Side-chain choices for a nanobody against a YdhG-like protein

The target is a bacterial YdhG-like domain-containing protein, and the sequence here may be just one domain of it. The nanobody's site combines helix, strand and loop residues, including the target's C-terminal end.

Target sequence: MKSDAHTVDDYLSELDPERKRILIAVRQFILNNLQPGFAEGMQYGMIGYYVPHSRYPAGYHCKPSEPLPFLSLASQKNYCSLYAMSLYSDADQLKAFQERWKQSGKKLNMGKSCIRFKQTDDLALDLIAEHLRAISVEDWIATYERLAKR

Starting nanobody: QVQLVESGGGSVQAGGSLRLSCAASGTISDFFSVGWFRQAPGKEREGVAALIIVRDSTYYADSVKGRFTVSLDNAKNTVYLQMNSLKPEDTALYYCAAKEGFIPRVFRPGQWDYWGQGTQVTVSA

Computed backbone of the complex, before any changes:
């Protein structure tokens, strides 16, 4: 669902109480596990996590005025979406992530671009945390530049 | 597994219009992005238009800006390229493309995961 909200707090305040509760919990989880230097803000009607221009002035190649995106969190009509762009940067790493998620006993509802969930307990949070904690701002910039050369 | 099929190509006189369609075997809105490329004889495949789906952000090559429009119809599971004010220079084989997960550069062919076989557009003077 696309929002005109200018702040994350305003975005969350637009949600019904159950959806708001779920996104607040996942937001706090993300903030607790992102490495220093990533920023949070509204991007294209979603909660965005990105490399600010102060750290990567080139920004996103598709639109350089936009900062380099890393992660997005959104409430959709029928589910919530977590767009973890770094998961798609390497096919073998994605496959290993998916296998480990299944080994955790949780059902993985992963589309071509996001993980879908309806409640916090749907997520393999320890696995997501491990992924987020492993990626510095510098790591993501290096990965992005390598992918862009393809 | 993923299949993209273009249609709607044909012959038209300069100044005319055509609408290309791209159908997918899976849910097209699940992709991160979809796009249109074209290749004229003796030339490299070049980007024409792209849509980053969840952001509803469109991008166009300078040569087609203002004349072409990319769109997605979720109900029909179809991506369109509306081509207006066609010129002989637009003559090419037009390809639909789709990308999973994230796309660093929309107009570089190597960035895209899936391709259709193409539909011919011929614009006569």
């Amino acid at each position: 669902m696309k929002s005109d909200a200018h702040t994350v707090d305003d975005y969350l305040s637009e949600l019904d109480p159950e959806r708001k509760r779920i996104l607040i919990a996942v937001r706090q989880f993300i903030l607790n596990n992102l490495q220093p230097g990533f920023a949070e803000g509204m991007q294209y009607g979603m909660i965005g996590y990105y490399v600010p221009h102060s750290r990567y002035p080139a920004g996103y190649h598709c639109k350089p005025s936009e900062p380099l995106p890393f992660l997005s969190l959104a409430s959709q009509k029928n589910y919530c979406s977590l767009y973890a762009m770094s998961l798609y940067s390497d096919a073998d790493q994605l496959k290993a992530f998916q296998e480990r998620w299944k080994q955790s006993g949780k059902k993985l509802n992963m589309g071509k671009s996001c993980i879908r969930f309806k409640q916090t307990d749907d997520l393999a949070l320890d696995l997501i945390a491990e992924h987020l904690r492993a990626i510095s701002v510098e790591d993501w910039i290096a990965t992005y530049e390598r992918l862009a050369k393809r | 597994q993923v299949q993209l099929v273009e249609s709607g190509g044909g012959s038209v006189q300069a100044g005319g219009s055509l609408r290309l369609s791209c159908a997918a075997s899976g849910t097209i809105s699940d992709f991160f992005s979809v796009g249109w490329f074209r290749q004229a004889p003796g030339k490299e495949r070049e980007g024409v238009a792209a849509l980053i789906i969840v952001r509803d952000s469109t991008y166009y090559a300078d040569s087609v800006k203002g004349r072409f429009t990319v769109s997605l119809d979720n109900a029909k599971n179809t991506v369109y390229l509306q081509m207006n004010s066609l010129k002989p220079e637009d003559t090419a084989l037009y390809y639909c493309a789709a990308k999973e997960g994230f796309i660093p550069r929309v107009f570089r062919p190597g960035q895209w995961d899936y391709w259709g076989q193409g539909t011919q557009v011929t614009v006569s003077a």

All structures and binding effects here come from prediction, not measurement. Numbering is sequential along each chain and follows no antibody scheme.

In the starting design, the first running best, CDR1 lies against target K112, S113 and R116, while CDR2 covers a patch including target Y44, M46 and Y83. CDR3 stretches from target Y60 and H61 to target Y144–R150. Substitutions always refer to the binder.

1. The F31→L + G101→L + V106→P variant looks like a far worse binder than the running best in the prediction. Binder G101 has a backbone hydrogen bond to target K112, whereas leucine lies against target Y88 and A91. Binder L31 also leaves K112, though P106 stays on target C62. Contacts change at untouched positions too, suggesting a shifted pose.

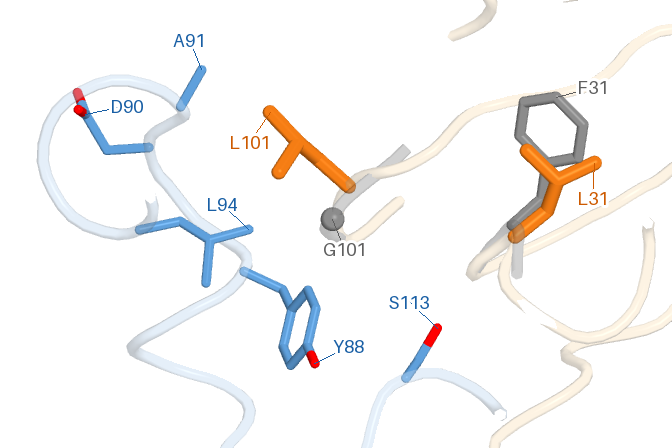
G101→L and F31→L near target Y88, A91 and S113, with the old binder laid onto the new pose, old side chains gray, new ones orange and target residues blue. Each close-up shows one of several predicted models, with close polar atoms joined by dashes; only those that persist from model to model count as bonds in the text.

2. In silico, the affinity of F31→S + R55→F + Y59→N improves over the running best. Binder F55 gives up arginine's salt bridge to target E66, keeps target Y44 and P69, and adds M46, Y60 and M85, a largely hydrophobic patch that plausibly suits a ring. Binder N59 hydrogen-bonds to the target C62 backbone, and S31 touches target S113 in place of K112. The credit can't be divided, and all three substitutions carry forward.

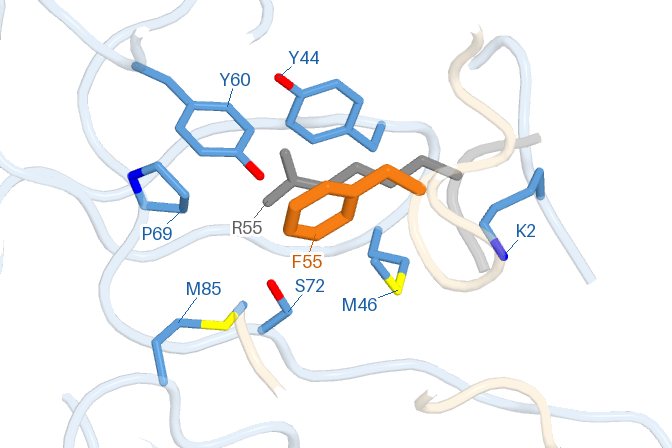
R55→F among target Y44, M46, Y60, P69 and M85.

3. As far as predicted binding goes, D30→E + R105→A + G110→S is highly detrimental. The candidate has no reliable pose, so only the old contacts offer clues. Binder D30 bonds to target Y83 and R116, a geometry that longer glutamate may not fit, and alanine cannot reproduce binder R105's side-chain hydrogen bond to target H61.

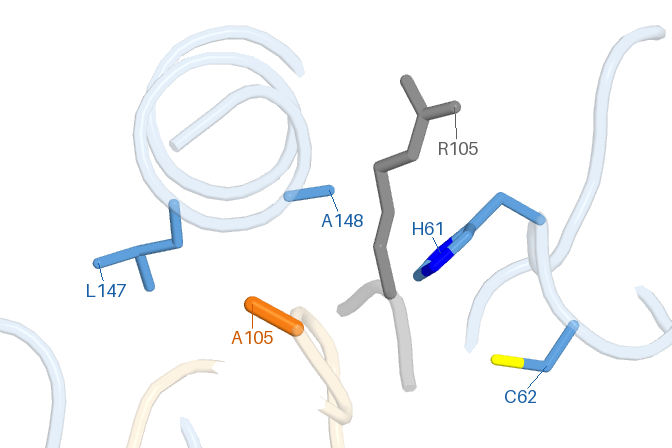
R105→A beside target H61, C62, L147 and A148.

4. The D30→M + F102→V + G110→Q variant is modelled as a much poorer binder than the running best. Binder F102 nestles among target Y60, P69, M85, W140 and Y144. Valine keeps only M85 of these, adding a backbone bond to target Y88. Binder M30 touches target K112 and S113 but loses the R116 salt bridge. An underfilled pocket and a lost charge pair are both plausible costs.

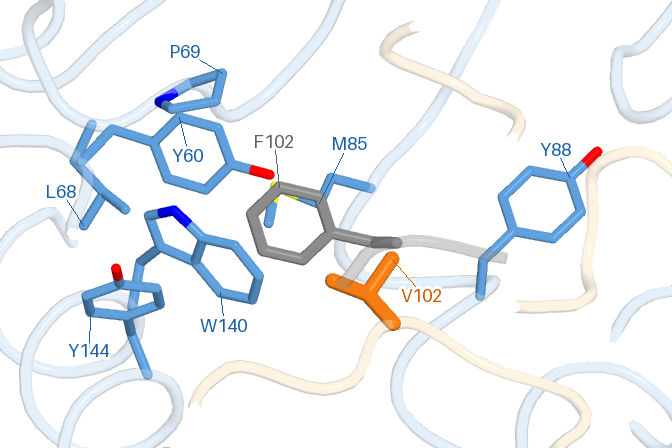
F102→V among target Y60, M85, Y88, W140 and Y144.

5. Computed affinity for V54→P + F55→Y + N59→Y declines relative to the running best. Binder Y55 touches the same residues as phenylalanine. However, P54 loses a backbone hydrogen bond to target K2, Y59 trades its bond to target C62 for packing, and binder D30 lets go of target Y83. Those polar losses may explain the decline, though the added hydroxyl at 55 could also contribute.

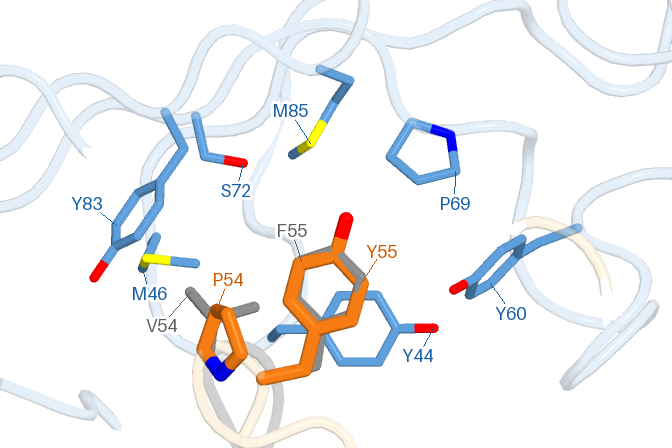
F55→Y and V54→P near target Y44, M46, Y60 and Y83.

6. For binding the target, E100→L + F102→V + P104→K is predicted to be very harmful. No dependable pose emerges. Valine again shrinks binder F102, while lysine puts a charge where binder P104 rests on target Y144, L147 and A148. Either could unseat CDR3, as could replacing the acidic E100 beside target K112.

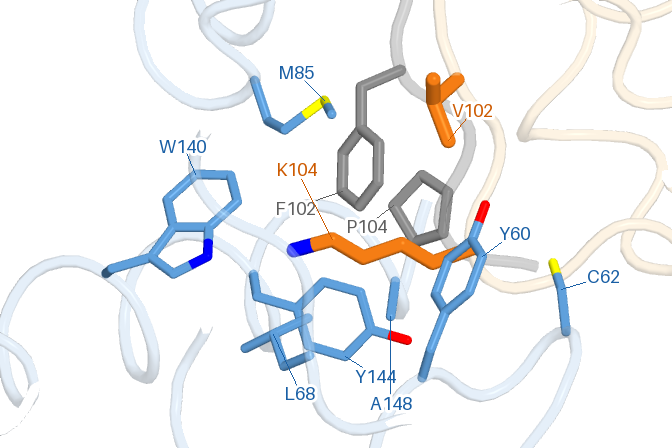
F102→V and P104→K laid onto the earlier design's pose, near target Y60, W140, Y144 and A148.

7. The F102→Y + R108→K + G110→Y variant looks far weaker than the running best in the model, which cannot place it with confidence. Conservative swaps can still matter: tyrosine brings a hydroxyl into binder F102's hydrophobic pocket, and lysine may not match R108's hydrogen bonds to the target K149 and R150 backbone. Added bulk at binder 110 is another suspect.

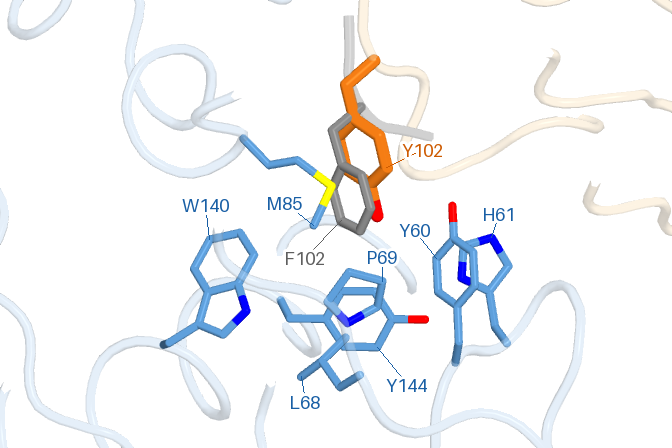
F102→Y among target Y60, P69, M85, W140 and Y144.

8. In silico, affinity for V54→I + R105→P + Q111→E falls far below the running best, and the pose is uncertain. Proline removes the binder side chain that bonds to target H61 and constrains the CDR3 backbone. Glutamate lacks the amide donor with which binder Q111 can bond to the target L147 and R150 backbone. Isoleucine adds bulk where valine meets target Y83.

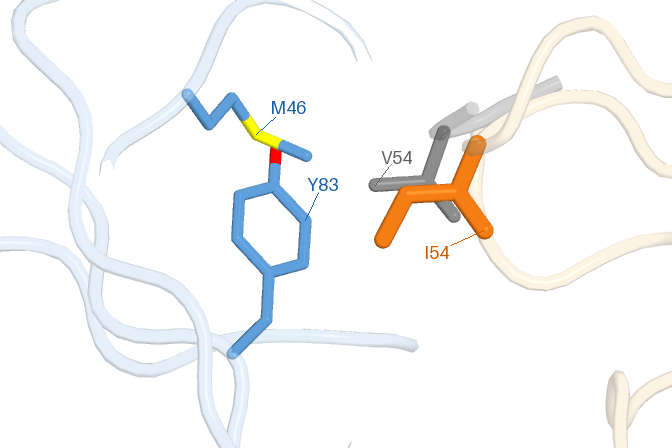
V54→I beside target M46 and Y83.

9. As far as modelled binding goes, V54→P + R108→S + G110→S is strongly detrimental. Binder P54 touches target M46 and Y83 but loses the bond to target K2. Binder S108 still reaches the target R150 backbone, yet leaves K149, and binder Q111 loses its own bond to R150. A looser hold on the target's tail may contribute.

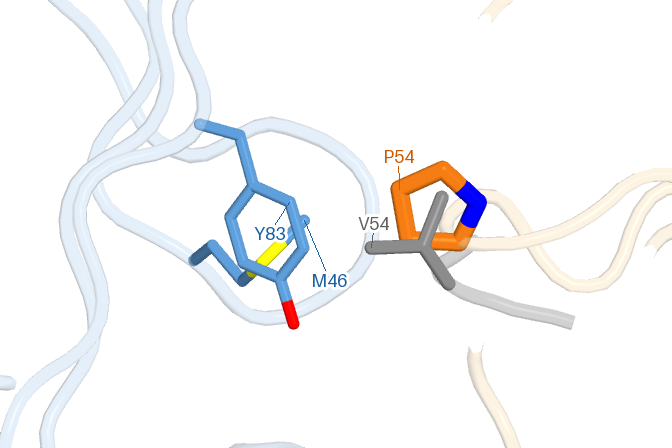
V54→P beside target M46 and Y83.

10. The N59→G + P104→E + R105→N variant is expected to bind far worse than the running best, with no trustworthy pose to inspect. Glycine removes the binder side chain bonded to target C62, and glutamate brings charge to proline's largely nonpolar seat on the target helix. Asparagine also shortens the binder residue facing target H61.

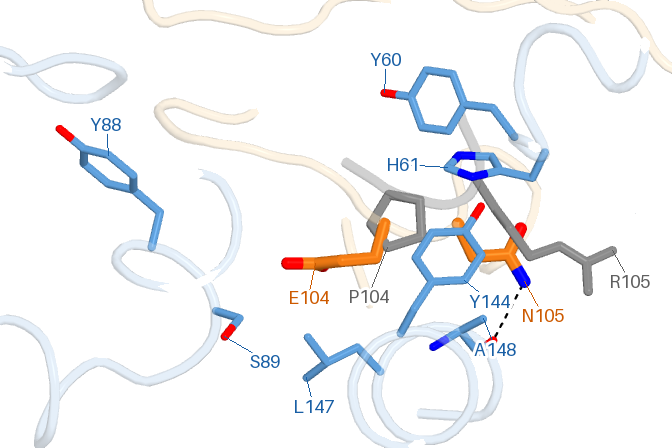
P104→E and R105→N near target H61, Y144, L147 and A148.

11. Computed affinity for I28→V + S31→F + F55→W improves over the running best. Binder W55 keeps phenylalanine's packing partners and adds a hydrogen bond to target Y60, plus one from its backbone to target K2. An indole offers both a broad ring and a donor, which may suit this patch. Restored binder F31 returns to target K112, binder F32 gains target M85, and V28 makes no consistent contact. All three substitutions carry forward, their separate effects unresolved.

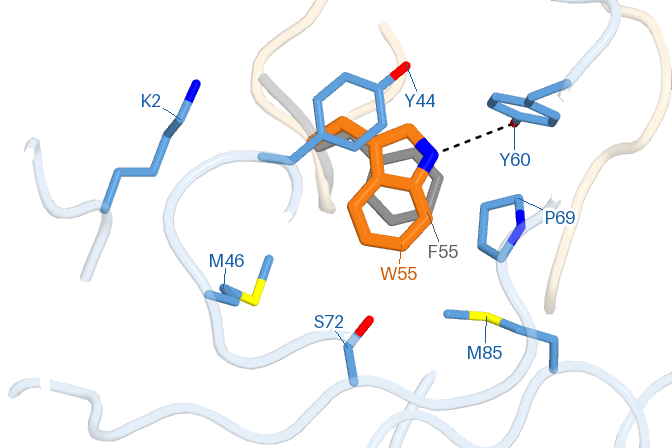
F55→W among target K2, Y44, M46, Y60, P69 and M85.

12. For predicted binding, F32→L + D56→E + R105→N is very damaging. Binder N105 keeps arginine's partners, so the visible losses lie in CDR1: L32 leaves target M85 and S113, F31 leaves target K112, and D30 loses its bonds to target S113 and R116. New salt bridges, from binder E56 to target K2 and binder E100 to target K112, apparently don't compensate.

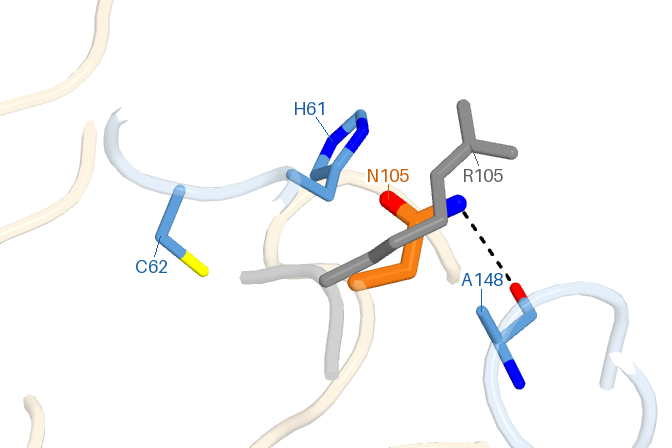
R105→N beside target H61, C62 and A148.

13. The F32→L + F102→V + P104→N variant looks like a much worse binder than the running best in the prediction, and it yields no convincing pose. Binder F32 and F102 both touch target M85, so shrinking them probably strips packing from that area. Asparagine also puts a polar, more flexible residue where proline meets the target helix.

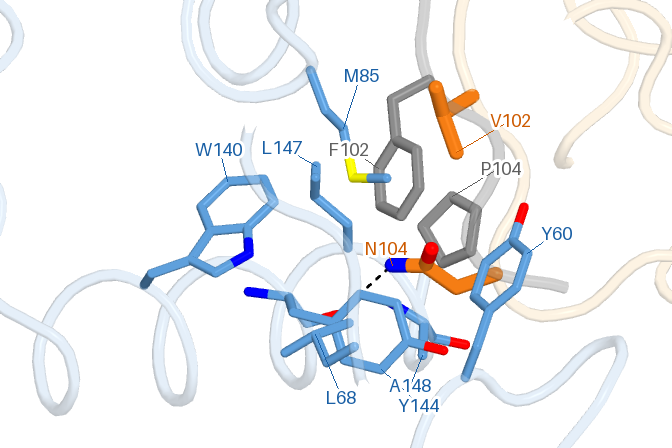
P104→N and F102→V near target M85, W140, Y144 and L147.

14. In silico, affinity for P104→N + V106→N + R108→I drops steeply relative to the running best. With no reliable pose, my inference is mismatched polarity. Amides replace nonpolar binder residues resting on target Y144 and C62, while isoleucine's side chain cannot make binder R108's hydrogen bond to the target K149 backbone.

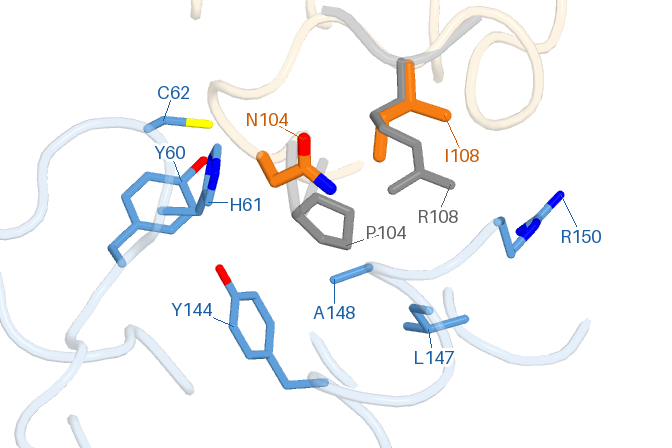
P104→N and R108→I laid onto the earlier design's pose, near target Y144, L147, A148 and R150.

15. As far as computed binding goes, S57→G + P104→V + R105→M is detrimental. Binder V104 and M105 keep the old packing partners but lose the hydrogen bonds to target Y144 and H61, respectively. Binder S57 only grazes target Y44, so glycine gives up little direct contact. Packing alone seems not to suffice here, although binder F32 also loses target M85.

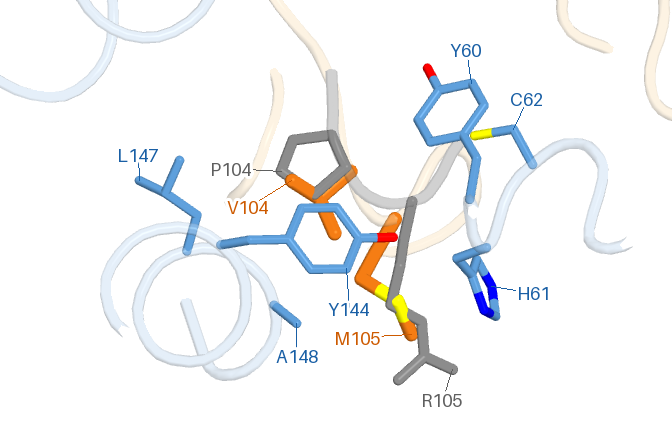
P104→V and R105→M near target H61, Y144, L147 and A148.

16. The D30→F + D56→L + G110→S variant is predicted to bind far less well than the running best. Binder F30 has no stable contact, forfeiting aspartate's interactions with target K112, S113 and R116, and binder F31 also leaves K112. Binder L56 now rests on target K2, probably a poor exchange for that CDR1 anchorage.

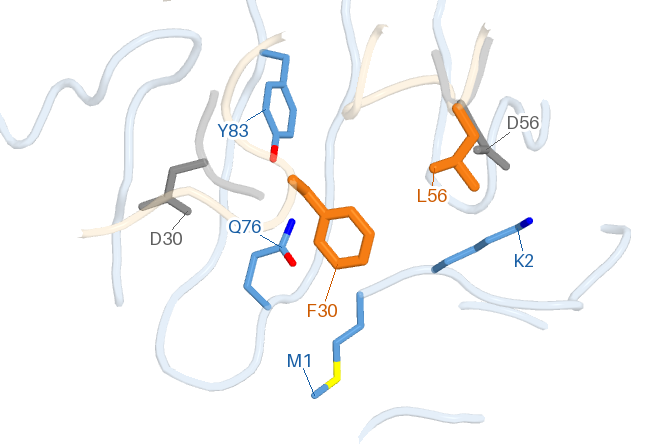
D30→F and D56→L near target M1, K2, Q76 and Y83, with the old binder laid onto the new pose.

17. Modelled affinity for N59→Y + I103→P + R105→N declines against the running best. Binder P103 and N105 preserve the hydrogen bonds to target Y60 and H61, so their contacts don't explain it. Binder Y59 again swaps its bond to target C62 for packing, while binder I52 loses C62 and binder F32 loses target M85.

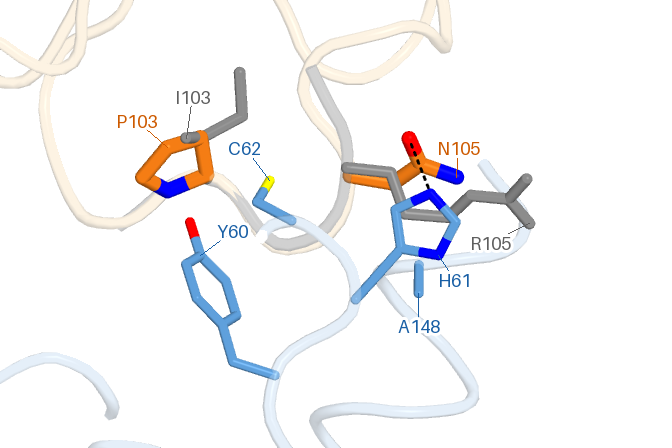
R105→N and I103→P near target Y60, H61, C62 and A148.

18. For binding the target, W55→R + N59→Y + R108→S is expected to be severely detrimental. Binder R55 keeps only target Y44 and P69, losing tryptophan's wider packing and hydrogen bonds. Binder Y59 drops the bond to target C62, and S108 bonds to target R150 in place of K149. The reversions at 55 and 59 mirror candidate 2, though S108 may share the blame.

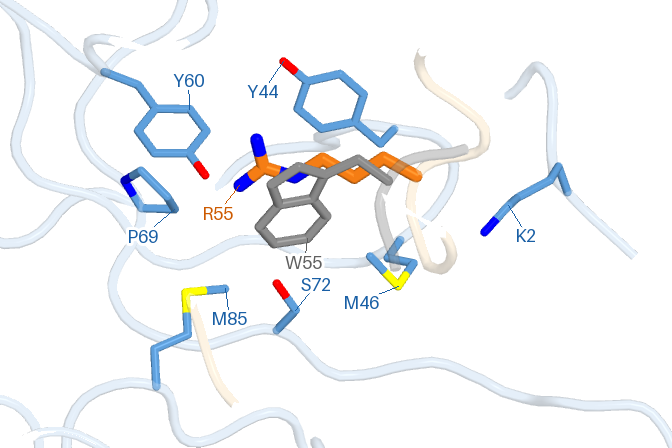
W55→R among target Y44, M46, Y60, P69 and M85.

The overall best is candidate 11, which differs from the start by I28→V + R55→W + Y59→N. It is predicted to bind far better than the starting design, with a confidently modelled interface.

Final nanobody: QVQLVESGGGSVQAGGSLRLSCAASGTVSDFFSVGWFRQAPGKEREGVAALIIVWDSTNYADSVKGRFTVSLDNAKNTVYLQMNSLKPEDTALYYCAAKEGFIPRVFRPGQWDYWGQGTQVTVSA

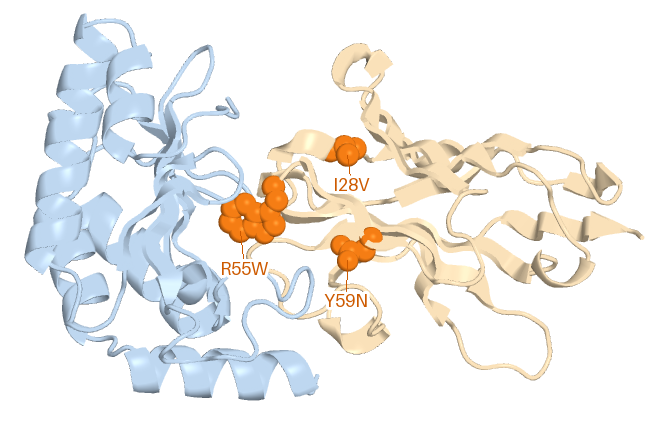
The final complex, with the target pale blue, the binder pale orange and side chains that differ from the start as orange spheres.

Since every candidate bundles substitutions, preferences at single positions remain inferences. In CDR2, the predictions favor a large aromatic at binder 55, tryptophan in the best design, against target Y44, M46, Y60, P69 and M85. They pair it with asparagine at binder 59, bonded to the target C62 backbone. In CDR1, they favor keeping D30 opposite target R116 and F32 against target M85 and S113.

In CDR3, the predictions favor the original residues: F102 in the hydrophobic pocket by target W140, P104 on the target helix, R105 at target H61, and hydrogen-bond donors R108 and Q111 along the target's C-terminal backbone. They argue against shrinking binder 102, putting charged or polar side chains at 104, placing proline at 54, and trading established hydrogen bonds or the D30 salt bridge for hydrophobic bulk.